Designing a minibinder against fungal ribosomal protein uS17c

The target was the fungal small ribosomal subunit protein uS17c, or possibly one domain of it: MRQNFKGIVVSSGLMKKTVKVKVIRKILHPKVHKLITLHKNYLAHDEGSVCKNGDLVRIEACRPLSARKRFSVAEILQKAKISQDTIDQANDLTLNK

The starting binder had this sequence: SLEERLIIIVQLIKKTKDQEILYKLWSRAVKIGMKMIKEGEKEEADNQMIIILILVEDKKSDKKRYDKDFEEYMKLMQKANQ

Computed backbone of the complex, before any changes:
Amino acid sequence: MRQNFKGIVVSSGLMKKTVKVKVIRKILHPKVHKLITLHKNYLAHDEGSVCKNGDLVRIEACRPLSARKRFSVAEILQKAKISQDTIDQANDLTLNK
Amino acid sequence: SLEERLIIIVQLIKKTKDQEILYKLWSRAVKIGMKMIKEGEKEEADNQMIIILILVEDKKSDKKRYDKDFEEYMKLMQKANQ
């Protein structure tokens, strides 16, 4: 199974078909029982150039596409700009429950 | 729904500058996320919690209390993924 991460697009449009994705991982260290936060930006291939800043995406390891680009966007999990109607509907349901 | 409540919390976190309100929003989000995992909605919880983690990392000033809340969430998520 290929390595994959979920992250937020923090840069798009600077390089052809390439986005920068911020990934945060938290690891519970088994010896000291301490939470360790790791974060890294990955370059990921966006073949359709459809990712926008703020989108939640899944990236997967792939064959190297360039020296630094070893991941591709596998899935857009959530668009940064959810329509206002969708947000308003969600708020109404939450308030009514 | 629990997912909709997390989406609302995400929007509130984006707008707040008060450190105590930020922590209260975080603490509530963690509790909702844990409840979602217990109810079989672990993927939906993970998606929103990743957004929340990224948002609060840039804003928070007291890292220890955030990490303390998150440990239980991580343990529950790890168990759910087994």
């Amino acid at each position: 199974m290929r390595q994959n991460f979920k992250g937020i697009v923090v840069s798009s449009g600077l390089m052809k078909k390439t986005v920068k994705v911020k990934v945060i991982r938290k690891i519970l260290h088994p010896k000291v029982h301490k939470l360790i936060t790791l974060h890294k930006n990955y370059l990921a291939h966006d073949e359709g150039s459809v990712c926008k800043n703020g989108d939640l995406v899944r990236i997967e390891a792939c064959r190297p596409l360039s020296a630094r680009k070893r991941f591709s966007v596998a899935e857009i999990l959530q668009k940064a700009k959810i329509s206002q109607d969708t947000i308003d509907q969600a708020n109404d349901l939450t308030l009514n429950k | 729904s629990l997912e909709e409540r997390l989406i609302i919390i995400v929007q509130l976190i984006k707008k707040t500058k008060d450190q105590e309100i930020l922590y209260k929003l975080w603490s509530r989000a963690v509790k909702i996320g844990m409840k979602m995992i217990k109810e079989g909605e672990k993927e939906e919880a993970d998606n929103q919690m990743i957004i929340i983690l990224i948002l609060v990392e840039d804003k928070k000033s007291d890292k220890k209390r955030y990490d303390k809340d998150f440990e239980e969430y991580m343990k529950l998520m790890q168990k759910a993924n087994q």

All structures and changes in binding described here were predicted by computation, and none was measured experimentally.

The first candidate carried the replacement L53Q in helix 3 of the binder, where the leucine had rested against target I24 and K26. Predicted affinity was essentially unchanged, and the starting design remained the parent sequence, the best design so far and the basis for the next candidate. Glutamine kept both contacts, while binder I7 and I8 picked up target I87 and A90, respectively. The position apparently did not need a fully hydrophobic side chain.

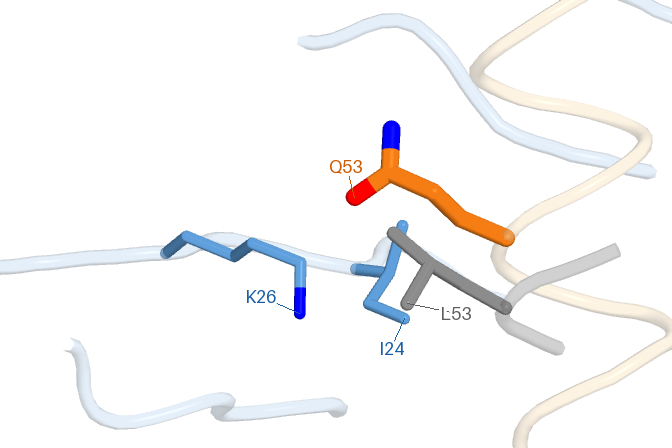
Binder L53Q beside target I24 and K26, with the old side chain in gray, the new one in orange and target residues in blue. In every panel, a dashed line is a polar contact in that particular model; a bond that most other predictions lack is treated as absent in the text.

The next replacement, I51F, put an aromatic ring in place of a helix 3 isoleucine that touched target L56. This candidate came out behind in the prediction and was dropped. Phenylalanine reached target I8 and Q78 as well as L56, and further contacts appeared elsewhere, so the contacts alone did not explain the loss. The rigid ring may have fitted this space less comfortably than isoleucine.

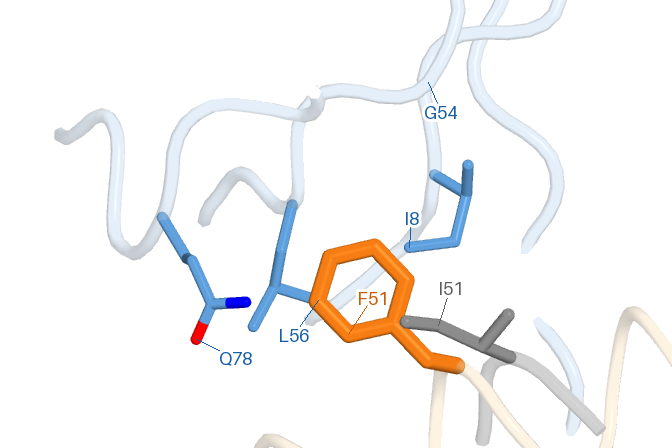
Binder I51F with target I8, G54, L56 and Q78.

In helix 4, K75L replaced a binder lysine that lay against target L28. The prediction hardly moved, and lysine was retained. Leucine met the same target residue and nothing new, suggesting that the hydrocarbon part of lysine had already supplied what this contact could offer.

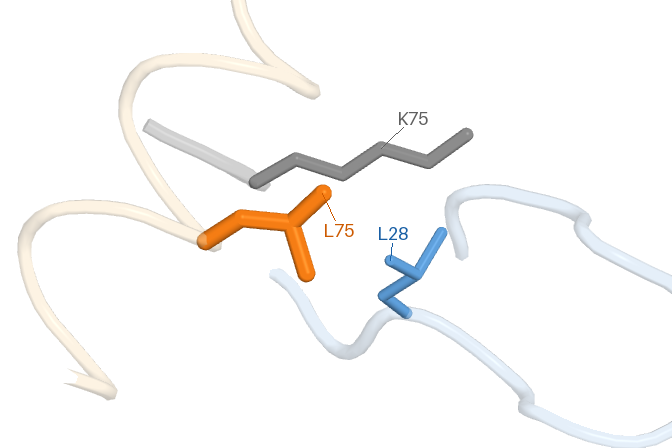
Binder K75L next to target L28.

Binder D67, also in helix 4, formed a salt bridge with target K26 and touched target L35. The replacement D67S was predicted to impair binding and was not kept. Serine only grazed those residues, and the binder shifted on the target. A short, neutral side chain could not replace the charge pair, which had probably helped hold helix 4 in position.

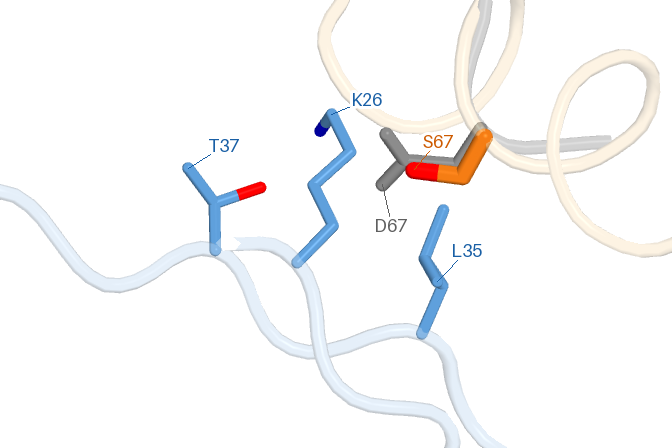
Binder D67S with target K26, L35 and T37.

E57H changed a helix 3 glutamate that leaned on target I24. The candidate came out about level with the parent sequence, which stayed in place. Histidine kept I24 and added target H39; nearby, binder I54 gained target G7 while binder L53 lost target I24. These gains and losses may have roughly cancelled.

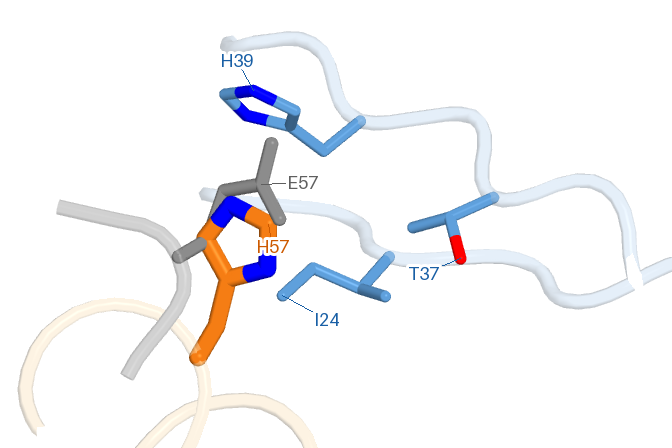
Binder E57H with target I24, T37 and H39.

In helix 1, E4D shortened a binder glutamate that had no lasting contact with the target. The replacement was computed to be neutral and was left aside. Aspartate found no steady partner either, so exchanging one acid for another presumably gave the interface nothing new.

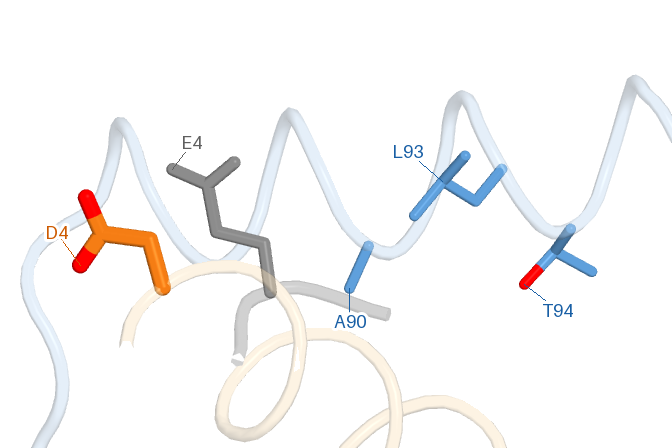
Binder E4D with target A90, L93 and T94.

F70G removed the helix 4 ring that lay across target K26 and L35. Predicted affinity fell, and the candidate was discarded. Glycine made no persistent contact, and binder D67 also lost touch with target L35. The missing packing was a likely cause, although glycine's flexibility could also have weakened the helix.

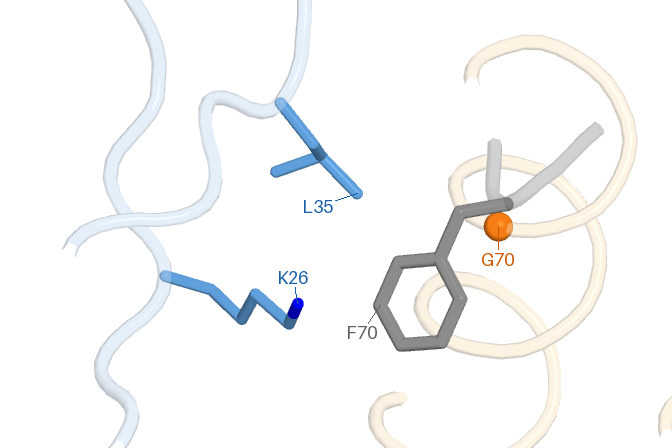
Binder F70G beside target K26 and L35.

Binder E43 in helix 3 made a salt bridge with target K6, and E43D preserved its charge on a shorter side chain. Predicted affinity stayed about the same, so the parent sequence did too. Aspartate scarcely reached K6. This bridge seemed dispensable, perhaps because binder D46 paired with the same lysine.

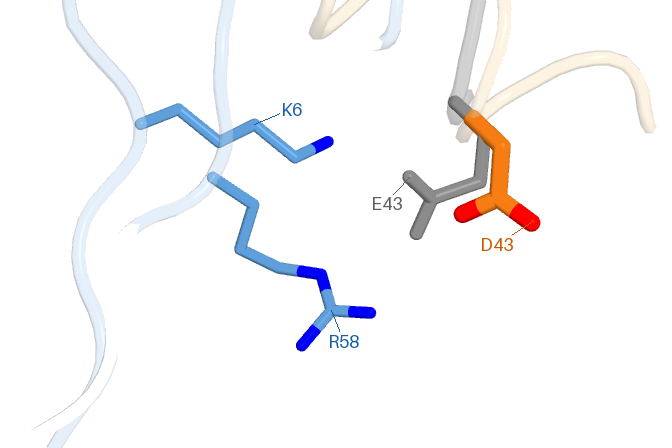
Binder E43D with target K6 and R58.

Another candidate combined I50P and D67N. Binder I50 had touched target K6, while binder D67 had paired with target K26 and contacted L35. The candidate came out far behind in the prediction and was rejected. The binder could no longer be placed on the target with confidence, leaving no reliable contacts to interpret. Proline lacks a backbone amide hydrogen and could have disrupted helix 3, and asparagine removed the charge facing K26, but the two effects could not be separated.

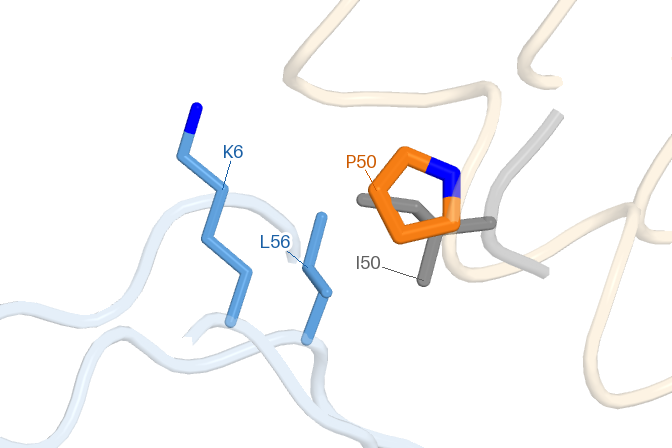
Binder I50P with target K6 and L56.

D46Y exchanged a helix 3 aspartate, salt-bridged to target K6, for tyrosine. This was computed to be unfavorable, and aspartate stayed. The ring lay against K6 without the charge pairing, and the binder moved, bringing its I7, I8 and I51 against target I82, A90 and I8, respectively. The extra packing apparently did not make up for a salt bridge that may have helped set the binder's orientation.

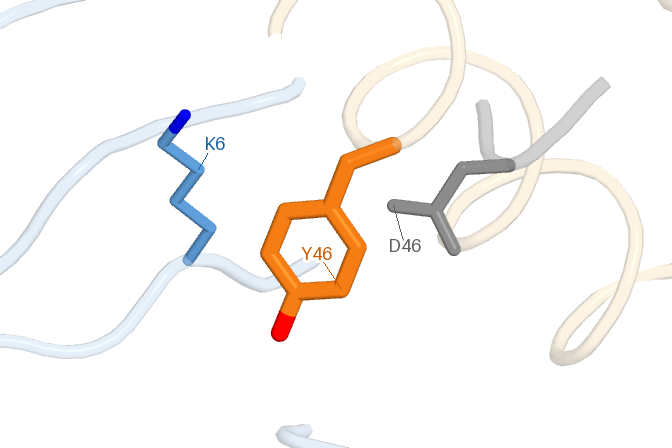
Binder D46Y next to target K6.

With L53D, an acid took the place of the binder leucine that touched target I24 and K26. There was no appreciable change in predicted affinity, and leucine was retained. Aspartate gave up I24 but stayed against K26 and formed a salt bridge with it, while binder I8 gained target A90. The new charge pair may have merely offset the lost hydrophobic contact and the cost of stripping water from the acid.

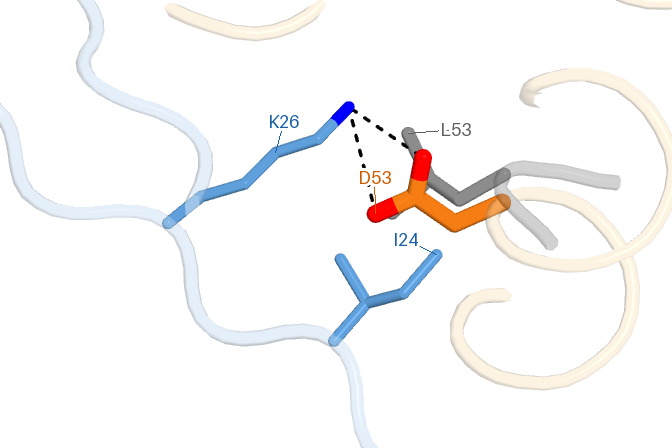
Binder L53D beside target I24 and K26.

L53V and E57K were then made together in helix 3. Both old residues had touched target I24, and the leucine had also touched K26. Predicted affinity was lower, and neither replacement was kept. Valine held only I24, whereas the new lysine met target H39 and sat close to the like charge of target K22. The binder shifted, and its K60 was no longer close to target K26. Repulsion from K22 was a plausible reason, given that histidine had been tolerated at position 57, but valine's shorter reach and weaker helix preference could also have contributed.

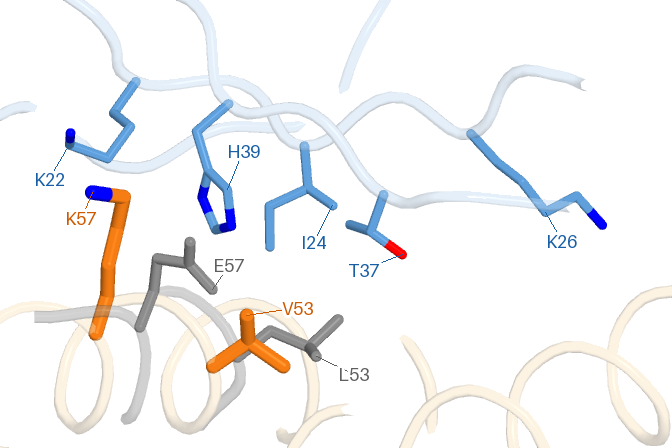
Binder L53V and E57K with target K22, I24, K26, T37 and H39.

N47Q lengthened a helix 3 asparagine that hydrogen-bonded to target K6 and rested on target L56. The replacement was predicted to impair binding and went no further. Glutamine kept L56 but lost the hydrogen bond, while binder M74 gained target L28. Since both side chains end in an amide, the likely problem was geometry, with the extra methylene carrying that group out of position.

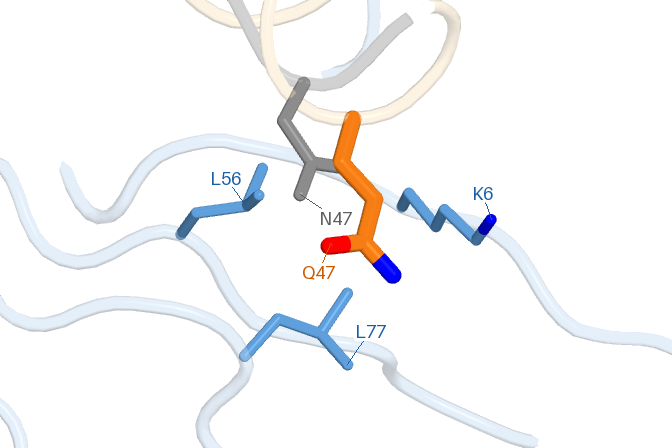
Binder N47Q with target K6, L56 and L77.

F70Y and E71L changed neighbors in helix 4, where the phenylalanine had contacted target K26 and L35 and the glutamate target L28 and L35. This candidate came out ahead in the prediction and became the parent sequence. Both new residues kept the same partners, although binder L53 lost target I24. Leucine plausibly suited the two target leucines better than a charged glutamate had, while tyrosine preserved the ring and added a hydroxyl. Neither replacement was tested alone, so the gain could only be assigned to the pair.

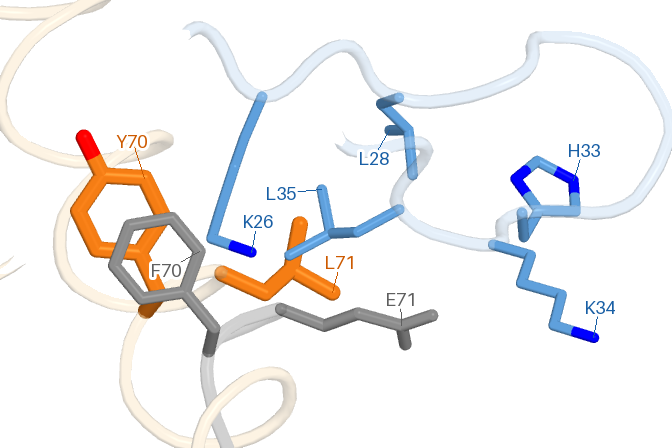
Binder F70Y and E71L with target K26, L28, H33, K34 and L35.

On this new parent sequence, I50T replaced the helix 3 isoleucine that touched target K6. Predicted affinity rose, and the replacement was carried forward. Threonine contacted both target K6 and L56, binder D46 now packed against K6, and binder L53 regained target I24. Threonine is branched like isoleucine but smaller and partly polar, which may have suited a site between a lysine and a leucine and let the helix settle more closely.

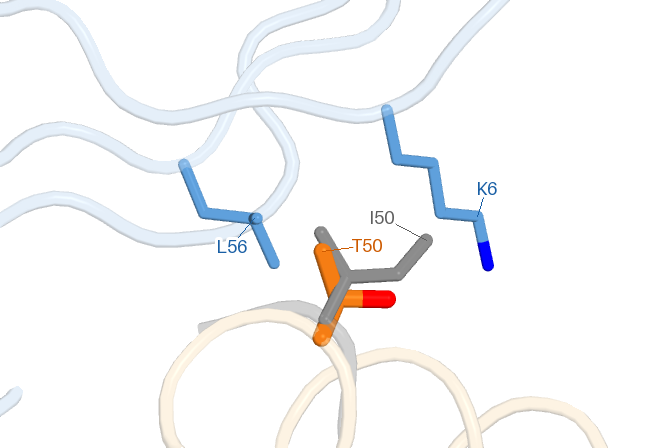
Binder I50T with target K6 and L56.

Binder I54 in helix 3 sat among target G7, I8, K22 and I24. The replacement I54Y left predicted affinity much as it was and was not adopted. Tyrosine kept target I8 and K22 and reached V10, but gave up G7 and I24, and binder L53 lost I24 too. The larger side chain seemed to redistribute the packing without improving it.

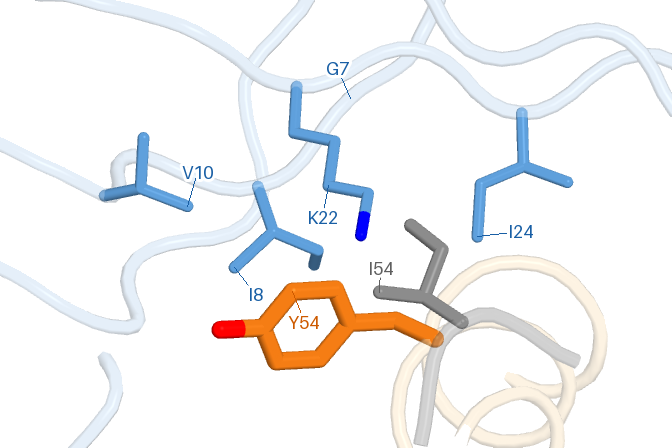
Binder I54Y among target G7, I8, V10, K22 and I24.

E4P placed proline near the start of helix 1, where the parent sequence's glutamate only brushed target L93. It was predicted to improve binding and was kept. Proline rested against A90 and L93 on a target helix. Its compact, nonpolar ring probably matched that surface better than an acid, consistent with the earlier lack of benefit from aspartate. Proline is also usually tolerated in a helix's first turn, where its missing amide hydrogen costs little.

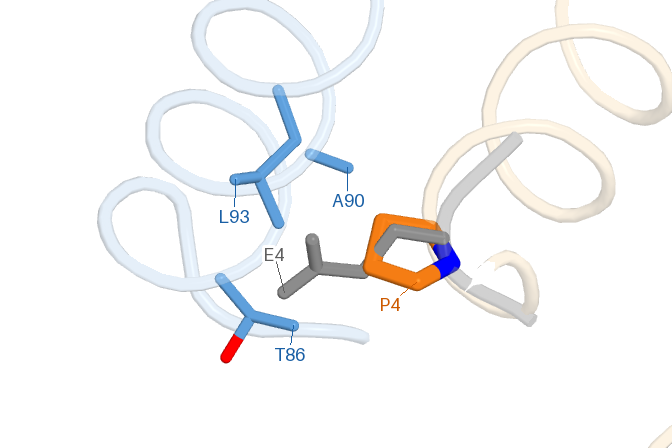
Binder E4P with target T86, A90 and L93.

The best design overall carried E4P, I50T, F70Y and E71L. Its predicted affinity was far higher than that of the starting binder, and its interface was modelled with confidence. Its sequence was: SLEPRLIIIVQLIKKTKDQEILYKLWSRAVKIGMKMIKEGEKEEADNQMTIILILVEDKKSDKKRYDKDYLEYMKLMQKANQ

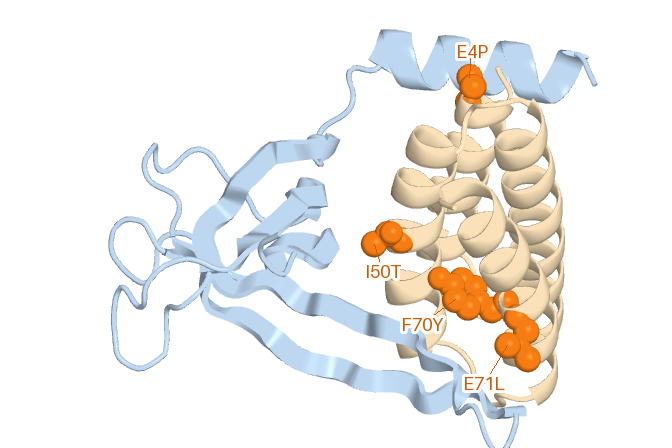
The whole final complex, with the target in pale blue, the binder in pale orange and the side chains that differ from the start as orange spheres.

Taken together, the predictions favored a binder that laid helices 3 and 4 across the target's strands, meeting lysines with acidic or polar groups and the neighboring hydrophobic residues with nonpolar ones. Around target K6 and L56, they favored aspartate at binder position 46, asparagine at 47 for its hydrogen bond, a small threonine at 50 and an aliphatic isoleucine at 51. Binder I54 covered the patch around target I8 and I24, where tyrosine did about as well. Binder Q48 hydrogen-bonded to target Q78 and binder D58 paired with target K22, though neither was varied.

Around target K26, L28 and L35, the predictions favored an acid at binder position 67 and an aromatic ring at 70, best as tyrosine together with leucine at 71. Against target A90 and L93, they favored proline at binder position 4. Binder positions 43, 53, 57 and 75 tolerated the single replacements tried there, without gain.

The changes to avoid, according to the predictions, were removing the binder's acids at 46 or 67, stripping the ring from 70, lengthening 47 and putting a bulky ring at 51. Also disfavored were lysine at 57 combined with valine at 53 and, most strongly, a mid-helix proline at 50 combined with asparagine at 67. Added contacts alone were a poor guide to predicted affinity, which seemed to depend more on matching each side chain's size and chemistry to its site.